# Refining a nanobody against a Pseudovibrio PilZ domain protein

The target was a PilZ domain-containing protein from Pseudovibrio, possibly a single domain of it.

Target sequence: MSESDSATETSERRRVRRRRTLKEGRIVFASQSMVFDCVIRDLSDFGARLKMETTIDIPDEFTLYLVHLRQRVQTEVRWRTADTLGVEFVGEKETVSSLMKI

Starting nanobody: QWQLVESGGGLVQAGGSLRLSCTASGFSFSNVAFGWYRQTAGNEREWVAFISYKGRTRYADSVKGRFTISRDNAKNTVYLQMNSLKPEDTAVYYCATVDLFYPESSEFYYYWGQGTPVTVSS

Here is the predicted structure of the unmutated complex.
């Protein structure tokens, strides 16, 4: 185990540190004709932080496949840098019966 | 630093209504999403509703049509209006957010309030 998942609690506040996921993600858009690989650096119920070679060709909306969970979810980009996206989940996660094969 | 404080819980008869509030202190309230969760003893917290920074909402199937999440950015407050309450809605309710909404965060935290208990009697 790489890091403690223990909560760091203050006397007045509840803050729970989350370890980085570093799991495979796939970004899919344009009626599934466009696929880009990414690393899911951080994952929450609200959204994710995604790392990739470049964000320049990634649209502001796409389907994200959470490969390790066999799930997909609709996303909207909240911010981007040259190689990182912060995304918000805007639909429910759906279980996929087969992962998208390369 | 973020602080979340829930209020508005209490005892209510089935069919009744309650409005929960979650007041956030800290910067950038209008730029983050919020969620409501609930927890019964011995179980993991269950997602109830989300509201995006733009006010877009999502609900768990068990509460659709009965609960409404909203936000008032001027008051740094998120609300959960709970109508047609059922005994199954009995839980401690928590509001939450995450720090994924800013590019420069080097850490990844969930932030939770202390919770507000809701009891729905039959």
């Amino acid at each position: 185990m790489s890091e403690s998942d223990s909560a760091t609690e203050t006397s007045e506040r509840r803050r729970v540190r989350r370890r980085r996921t570093l799991k495979e993600g796939r970004i899919v858009f344009a009626s599934q004709s466009m696929v880009f690989d990414c690393v899911i650096r951080d994952l929450s119920d609200f959204g994710a932080r995604l790392k990739m070679e470049t964000t320049i060709d990634i649209p502001d909306e796409f389907t994200l496949y959470l490969v390790h969970l066999r799930q997909r979810v609709q996303t909207e980009v909240r911010w981007r840098t040259a190689d990182t996206l912060g995304v918000e989940f805007v639909g429910e996660k759906e279980t996929v019966s087969s992962l998208m094969k390369i | 630093q973020w602080q979340l404080v829930e209020s508005g819980g209490g005892l209510v008869q089935a069919g009744g209504s309650l409005r929960l509030s979650c007041t956030a202190s800290g910067f950038s309230f209008s730029n983050v999403a919020f969620g409501w969760y609930r927890q019964t003893a011995g179980n993991e917290r269950e997602w109830v509703a989300f509201i995006s920074y733009k006010g877009r909402t999502r609900y768990a199937d068990s509460v659709k049509g009965r609960f409404t999440i909203s936000r008032d950015n001027a008051k740094n407050t998120v609300y959960l209006q709970m109508n047609s309450l059922k005994p199954e809605d009995t839980a401690v309710y928590y509001c939450a957010t995450v720090d994924l909404f800013y590019p420069e965060s080097s850490e990844f935290y969930y932030y939770w309030g202390q919770g507000t208990p809701v009891t729905v009697s039959s």

The target's site combined a strand-and-loop segment, D42 to R49, with R78, W79, residues V87 to E92 and an arginine-rich stretch around V16. Numbering is sequential along each chain. All structures and effects on binding were computed, not measured.

## Candidate 1

The binder received S105->V and E107->K in CDR3. S105 had grazed target R49, while E107 had formed a salt bridge with target R17. The verdict: predicted binding was much weaker. No reliable pose emerged, though lysine may have been repelled by the target's arginines.

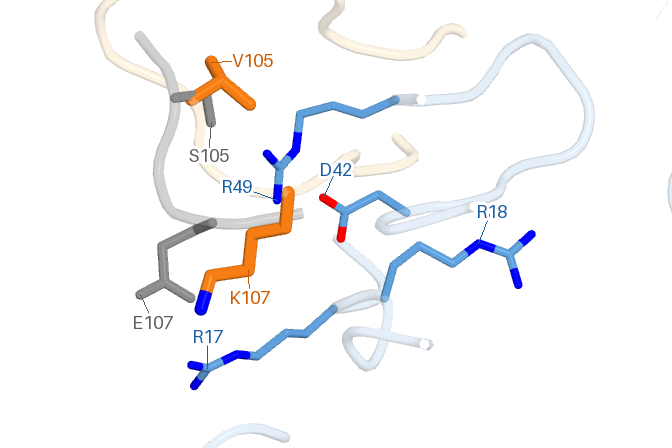
S105->V and E107->K, with old side chains gray, new ones orange, and target R17, R18, D42 and R49 blue. Dashes in these pictures mark polar contacts in a single prediction; the text goes by what most predictions agree on, which may be fewer bonds.

## Candidate 2

E107->W replaced the same glutamate, while F108->R replaced a ring lying against target R18, D42, L43 and S44. When these entered the parent sequence, predicted binding fell sharply. The complex could not be placed confidently; added bulk or positive charge may have suited this patch poorly.

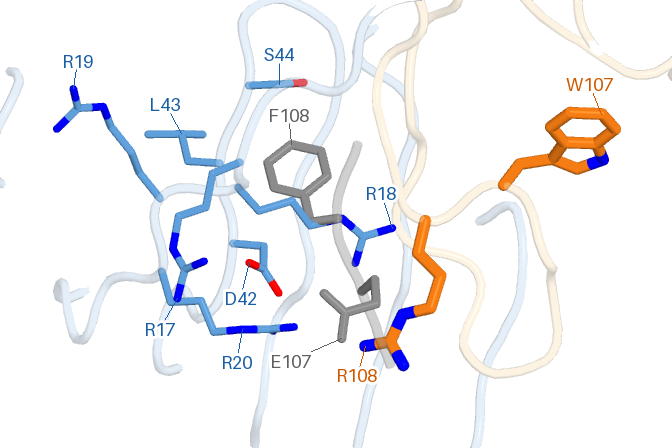
E107->W and F108->R near target R17, R18, D42 and S44.

## Candidate 3

F108->W enlarged that ring, and R58->L replaced a CDR2 arginine hydrogen-bonded to the target backbone at F89 and G91. Together they rendered the modelled binder far less sticky. Without a dependable pose, the cause remained unclear.

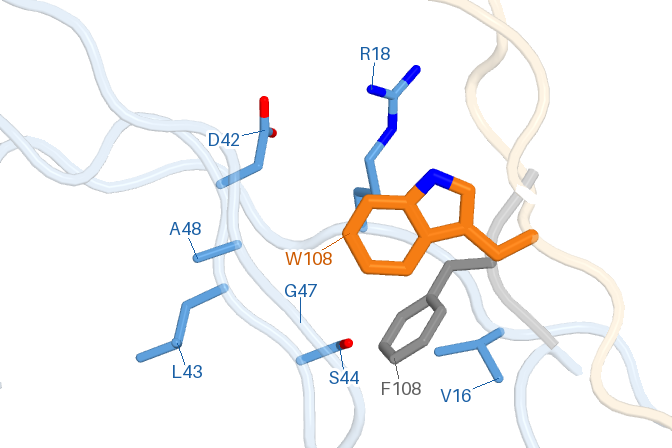
F108->W beside target R18, D42, L43 and S44.

## Candidate 4

A33->V in CDR1 and A96->Y in CDR3 enlarged two alanines that had brushed target F46. In short, binding was expected to be much worse. No trustworthy structure resulted, but tyrosine may have been too large for the base of CDR3.

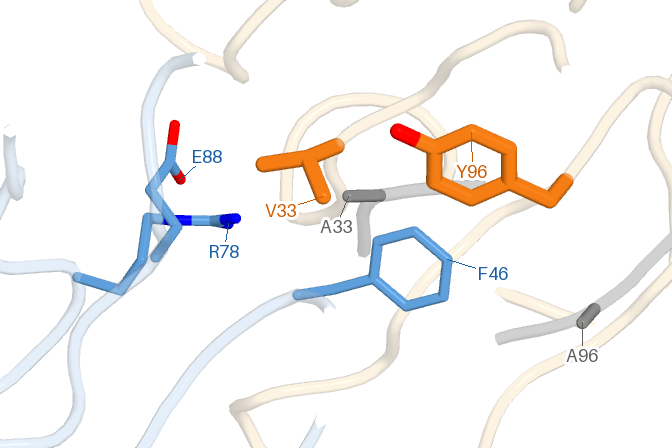
A33->V and A96->Y with target F46, R78 and E88.

## Candidate 5

F50->M and Y53->N replaced two CDR2 rings, the first resting on target D45 and F46, the second on target R78. With both introduced, predicted binding declined. The pose was uncertain, leaving lost aromatic packing as one possible explanation.

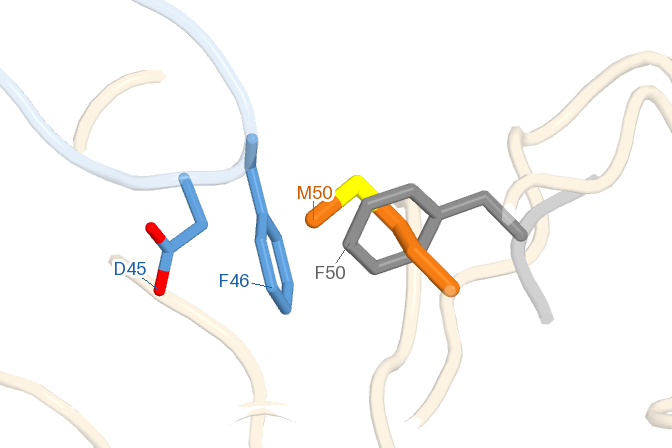
F50->M beside target D45 and F46.

## Candidate 6

A33->P was paired with Y102->D in CDR3. A33 had only skimmed target F46 and E88, and Y102 target R49 and W79. The pair made the modelled binder stickier, and this candidate became the parent sequence.

Binder P33 now packed against target F46 and E88, and binder F101 also reached target F46, while binder D102 stayed at the margin of the interface. Proline's compact, rigid ring may have improved the fit, although neither substitution was tested alone.

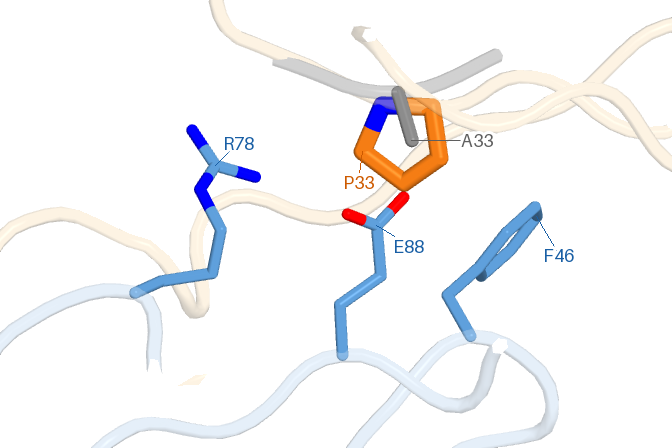
A33->P with target F46, R78 and E88.

## Candidate 7

F50->W and Y111->W enlarged rings that had rested on target F46 and R15, respectively. The predicted result: much poorer binding.

Binder W50 additionally reached target F89 and V90, and W111 reached target R13, but binder E107 lost its salt bridge. The wider contact did not explain the decline; accommodating the tryptophans perhaps strained the interface.

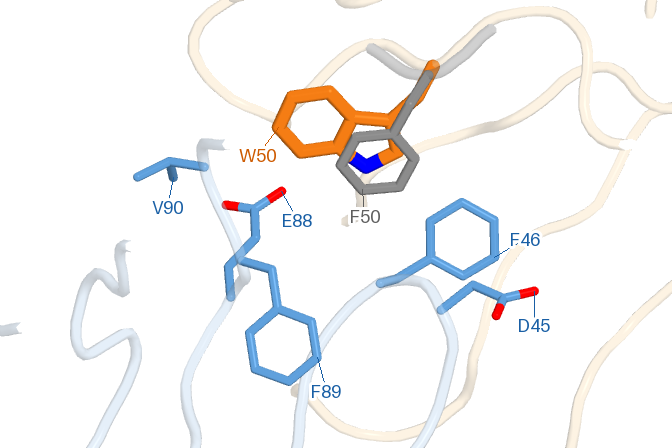
F50->W near target F46, F89 and V90.

## Candidate 8

D102->T changed a peripheral residue, while F108->P replaced one that had contacted target D42 to S44 and shared a backbone hydrogen bond with target R18. With these in place, predicted binding held about steady, and the parent sequence was retained.

Binder T102 grazed target W79, and P108 kept only target D42. The ring and its backbone bond were apparently dispensable in this combination.

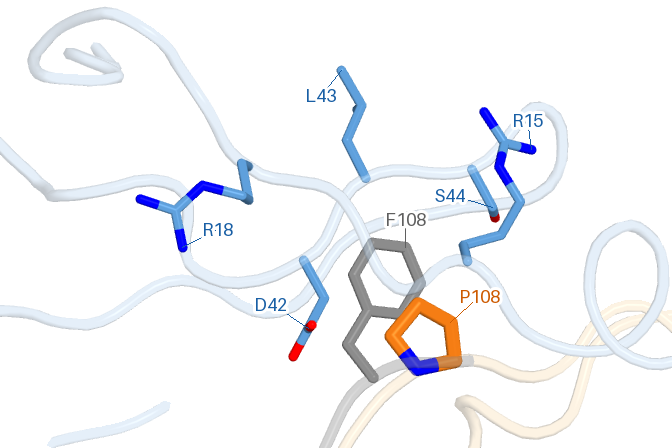
F108->P beside target R18, D42, L43 and S44.

## Candidate 9

Y53->R replaced a ring against target R78 and E88, and P103->S a CDR3 proline against target W79. They left the modelled binder far less sticky.

Binder R53 formed salt bridges with target E76 and E88 but approached the positive target R78. Binder S103 kept its contact. The pose shifted, and binder L100 and F101 lost some packing, which plausibly outweighed the new charge pairs.

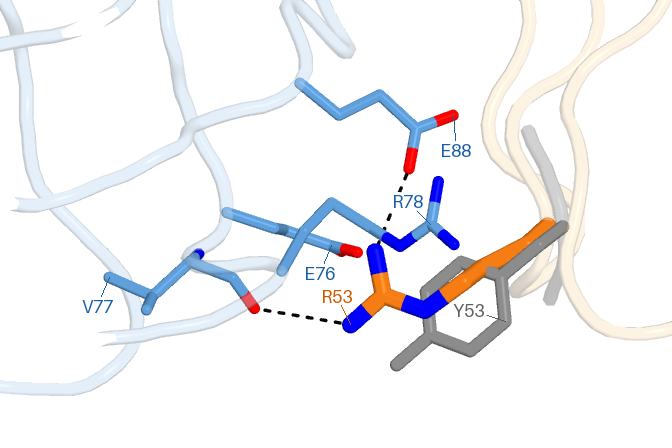
Y53->R among target E76, V77, R78 and E88.

## Candidate 10

F101->I and Y109->G changed two CDR3 aromatics. F101 had lain against target F46, R78 and E88, and Y109 along target R15 to R17. The short version: computed binding was much weaker.

Both replacements made only glancing contact, and the pose moved. The smaller residues probably could not cover the surfaces those rings had spanned.

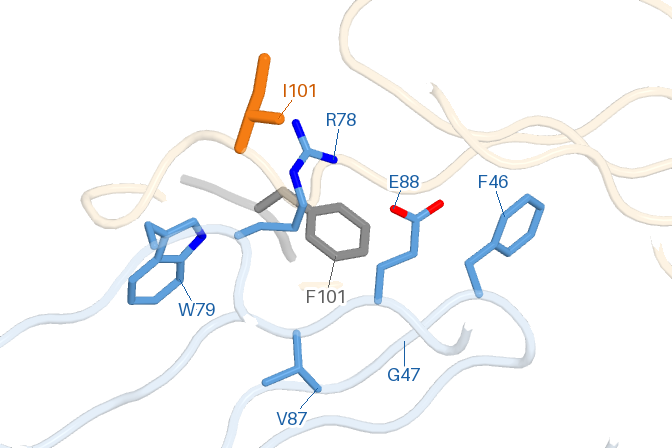
F101->I with target F46, R78, W79 and E88.

## Candidate 11

F101->D put a carboxylate in place of that same phenyl ring, and Y111->W altered the tyrosine against target R15. On their introduction, computed binding dropped steeply. No pose was convincing, but burying a charge near target F46 may have been costly.

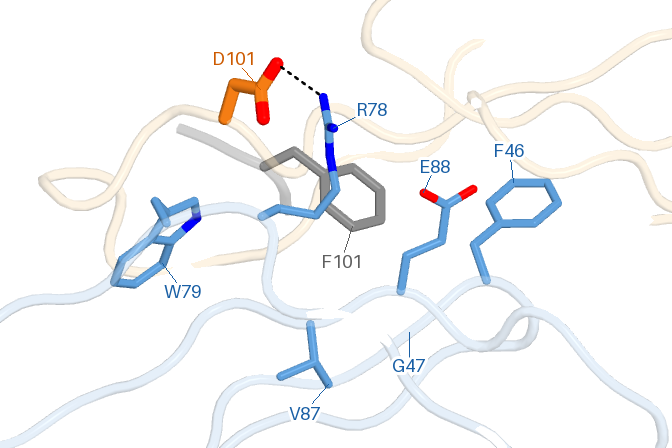
F101->D near target F46, R78 and E88.

## Candidate 12

Y53->H changed the ring beside target R78 and E88, and E107->P replaced the salt-bridge partner of target R17. These rendered the modelled binder stickier, and both were carried forward.

Binder H53 preserved the tyrosine's contacts and added a hydrogen bond to target E88, while P107 leaned on target R17. The salt bridge was evidently not essential. The new bond, a stiffer CDR3 or both may have helped.

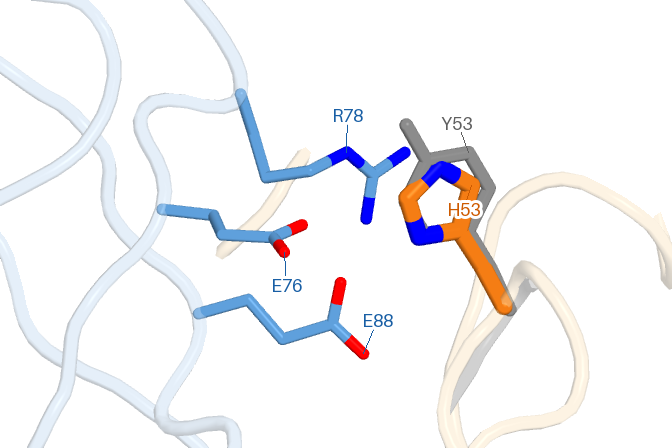
Y53->H with target E76, R78 and E88.

## Candidate 13

R58->N was combined with E104->D in CDR3. By now R58 only brushed target D45, F89, G91 and E92, and E104 had no consistent contact. The predicted result: better binding, making this the parent sequence.

Binder N58 settled against target E92, while binder D104 still lacked a steady partner. A shorter polar side chain may have fitted position 58 better, though its contribution was not isolated.

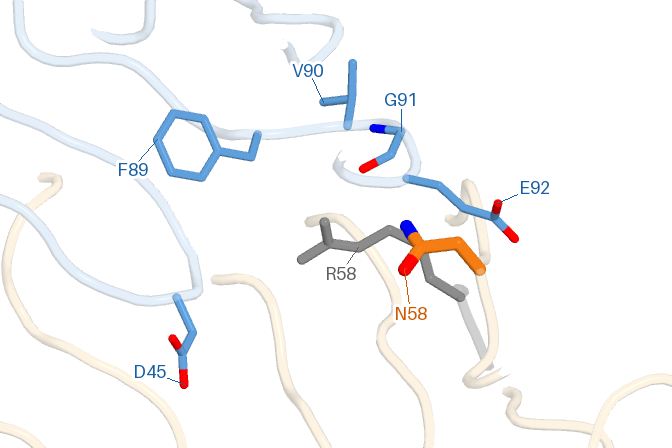
R58->N near target D45, F89, G91 and E92.

## Candidate 14

K54->R altered a CDR2 lysine grazing target E76, and V98->N a CDR3 valine against target F46. When they were added, predicted binding weakened.

Binder R54 gained a salt bridge with target E76, and N98 hydrogen-bonded to target S44 while staying against F46. Stripping water from an amide beside that ring may have cost more than the bonds returned.

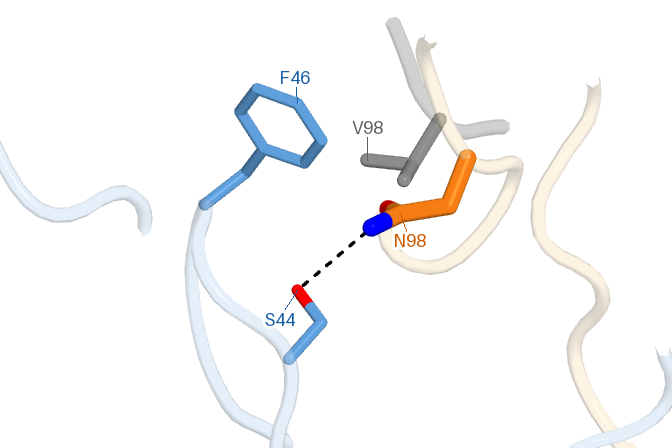
V98->N beside target S44 and F46.

## Candidate 15

V98->N, again beside target F46, was paired with N31->D, at a CDR1 position whose backbone bonded to target R78. The modelled binder became less sticky.

That backbone bond survived and N98 again bonded to target S44, but binder F101 lost target V87. Two declines sharing V98->N suggested that position 98 preferred a nonpolar residue.

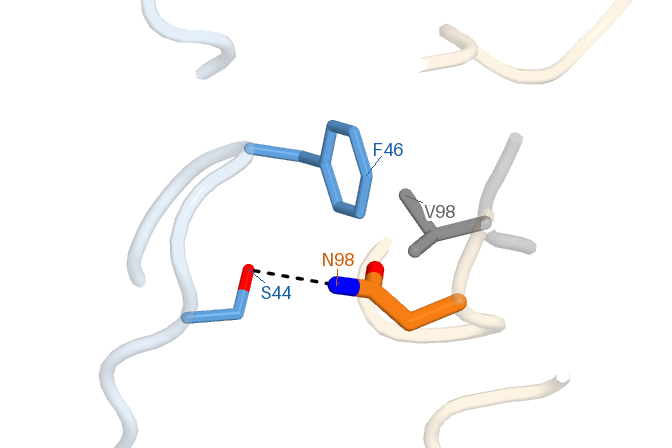
V98->N with target S44 and F46.

## Candidate 16

F101->L replaced a ring now touching target F46, G47, R78, V87 and E88, and S105->P a serine whose backbone bonded to target R49. In brief, binding was expected to be far worse.

Binder P105 kept that bond, but L101 retained only target R78. Like isoleucine, leucine seemed unable to stand in for a broad, flat ring.

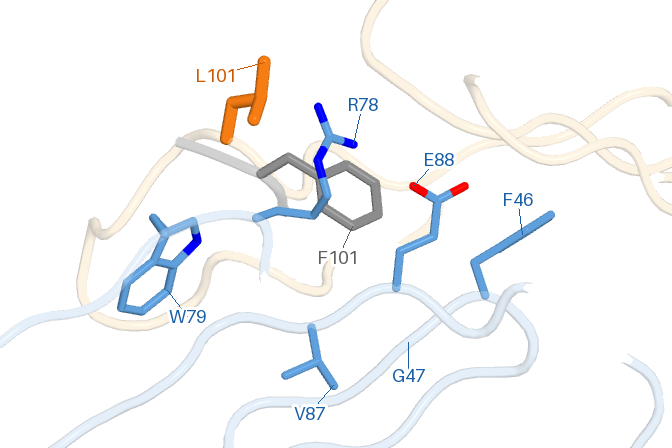
F101->L among target F46, G47, R78, V87 and E88.

## Candidate 17

N31->D, beside target R78, accompanied S106->E, which replaced a CDR3 serine skimming target R49. With both introduced, predicted binding was essentially unchanged, and neither was kept.

Binder D31 retained the backbone bond. Binder E106 formed salt bridges with target R20 and R41, perhaps offset by repulsion from target D42.

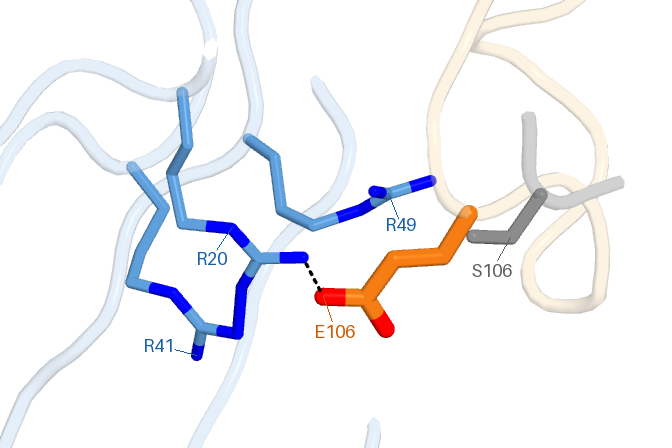
S106->E near target R20, R41 and R49.

## What the predictions favored

The best design was candidate 13, predicted to bind far better than the start, with a confidently modelled interface. It carried A33->P, Y53->H, R58->N, Y102->D, E104->D and E107->P.

Final sequence: QWQLVESGGGLVQAGGSLRLSCTASGFSFSNVPFGWYRQTAGNEREWVAFISHKGRTNYADSVKGRFTISRDNAKNTVYLQMNSLKPEDTAVYYCATVDLFDPDSSPFYYYWGQGTPVTVSS

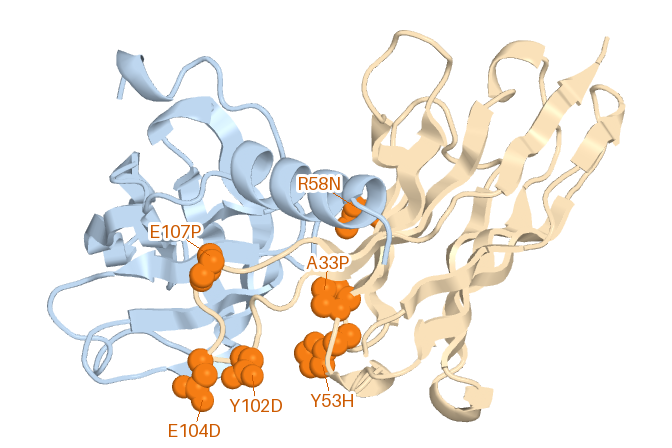
The final complex, with the target pale blue, the binder pale orange and side chains differing from the start as orange spheres.

Because substitutions came in pairs, individual preferences remained inferences. The predictions favored surrounding target F46 with nonpolar and aromatic side chains: binder P33, Y37, F50, V98, F101 and Y110. Binder L100 covered target G47 to R49, and P103 rested on target W79. Around this core they favored a hydrogen-bonding ring at binder position 53 facing target E88, a short polar residue at 58, and proline at 107 against target R17.

They disfavored designs that removed the binder's ring at 101, made 98 polar, enlarged 50, 96, 108 or 111, or put positive charge at 53, 107 or 108 near target arginines. Extra salt bridges did not reliably improve predicted binding; a close fit around target F46 appeared to matter more.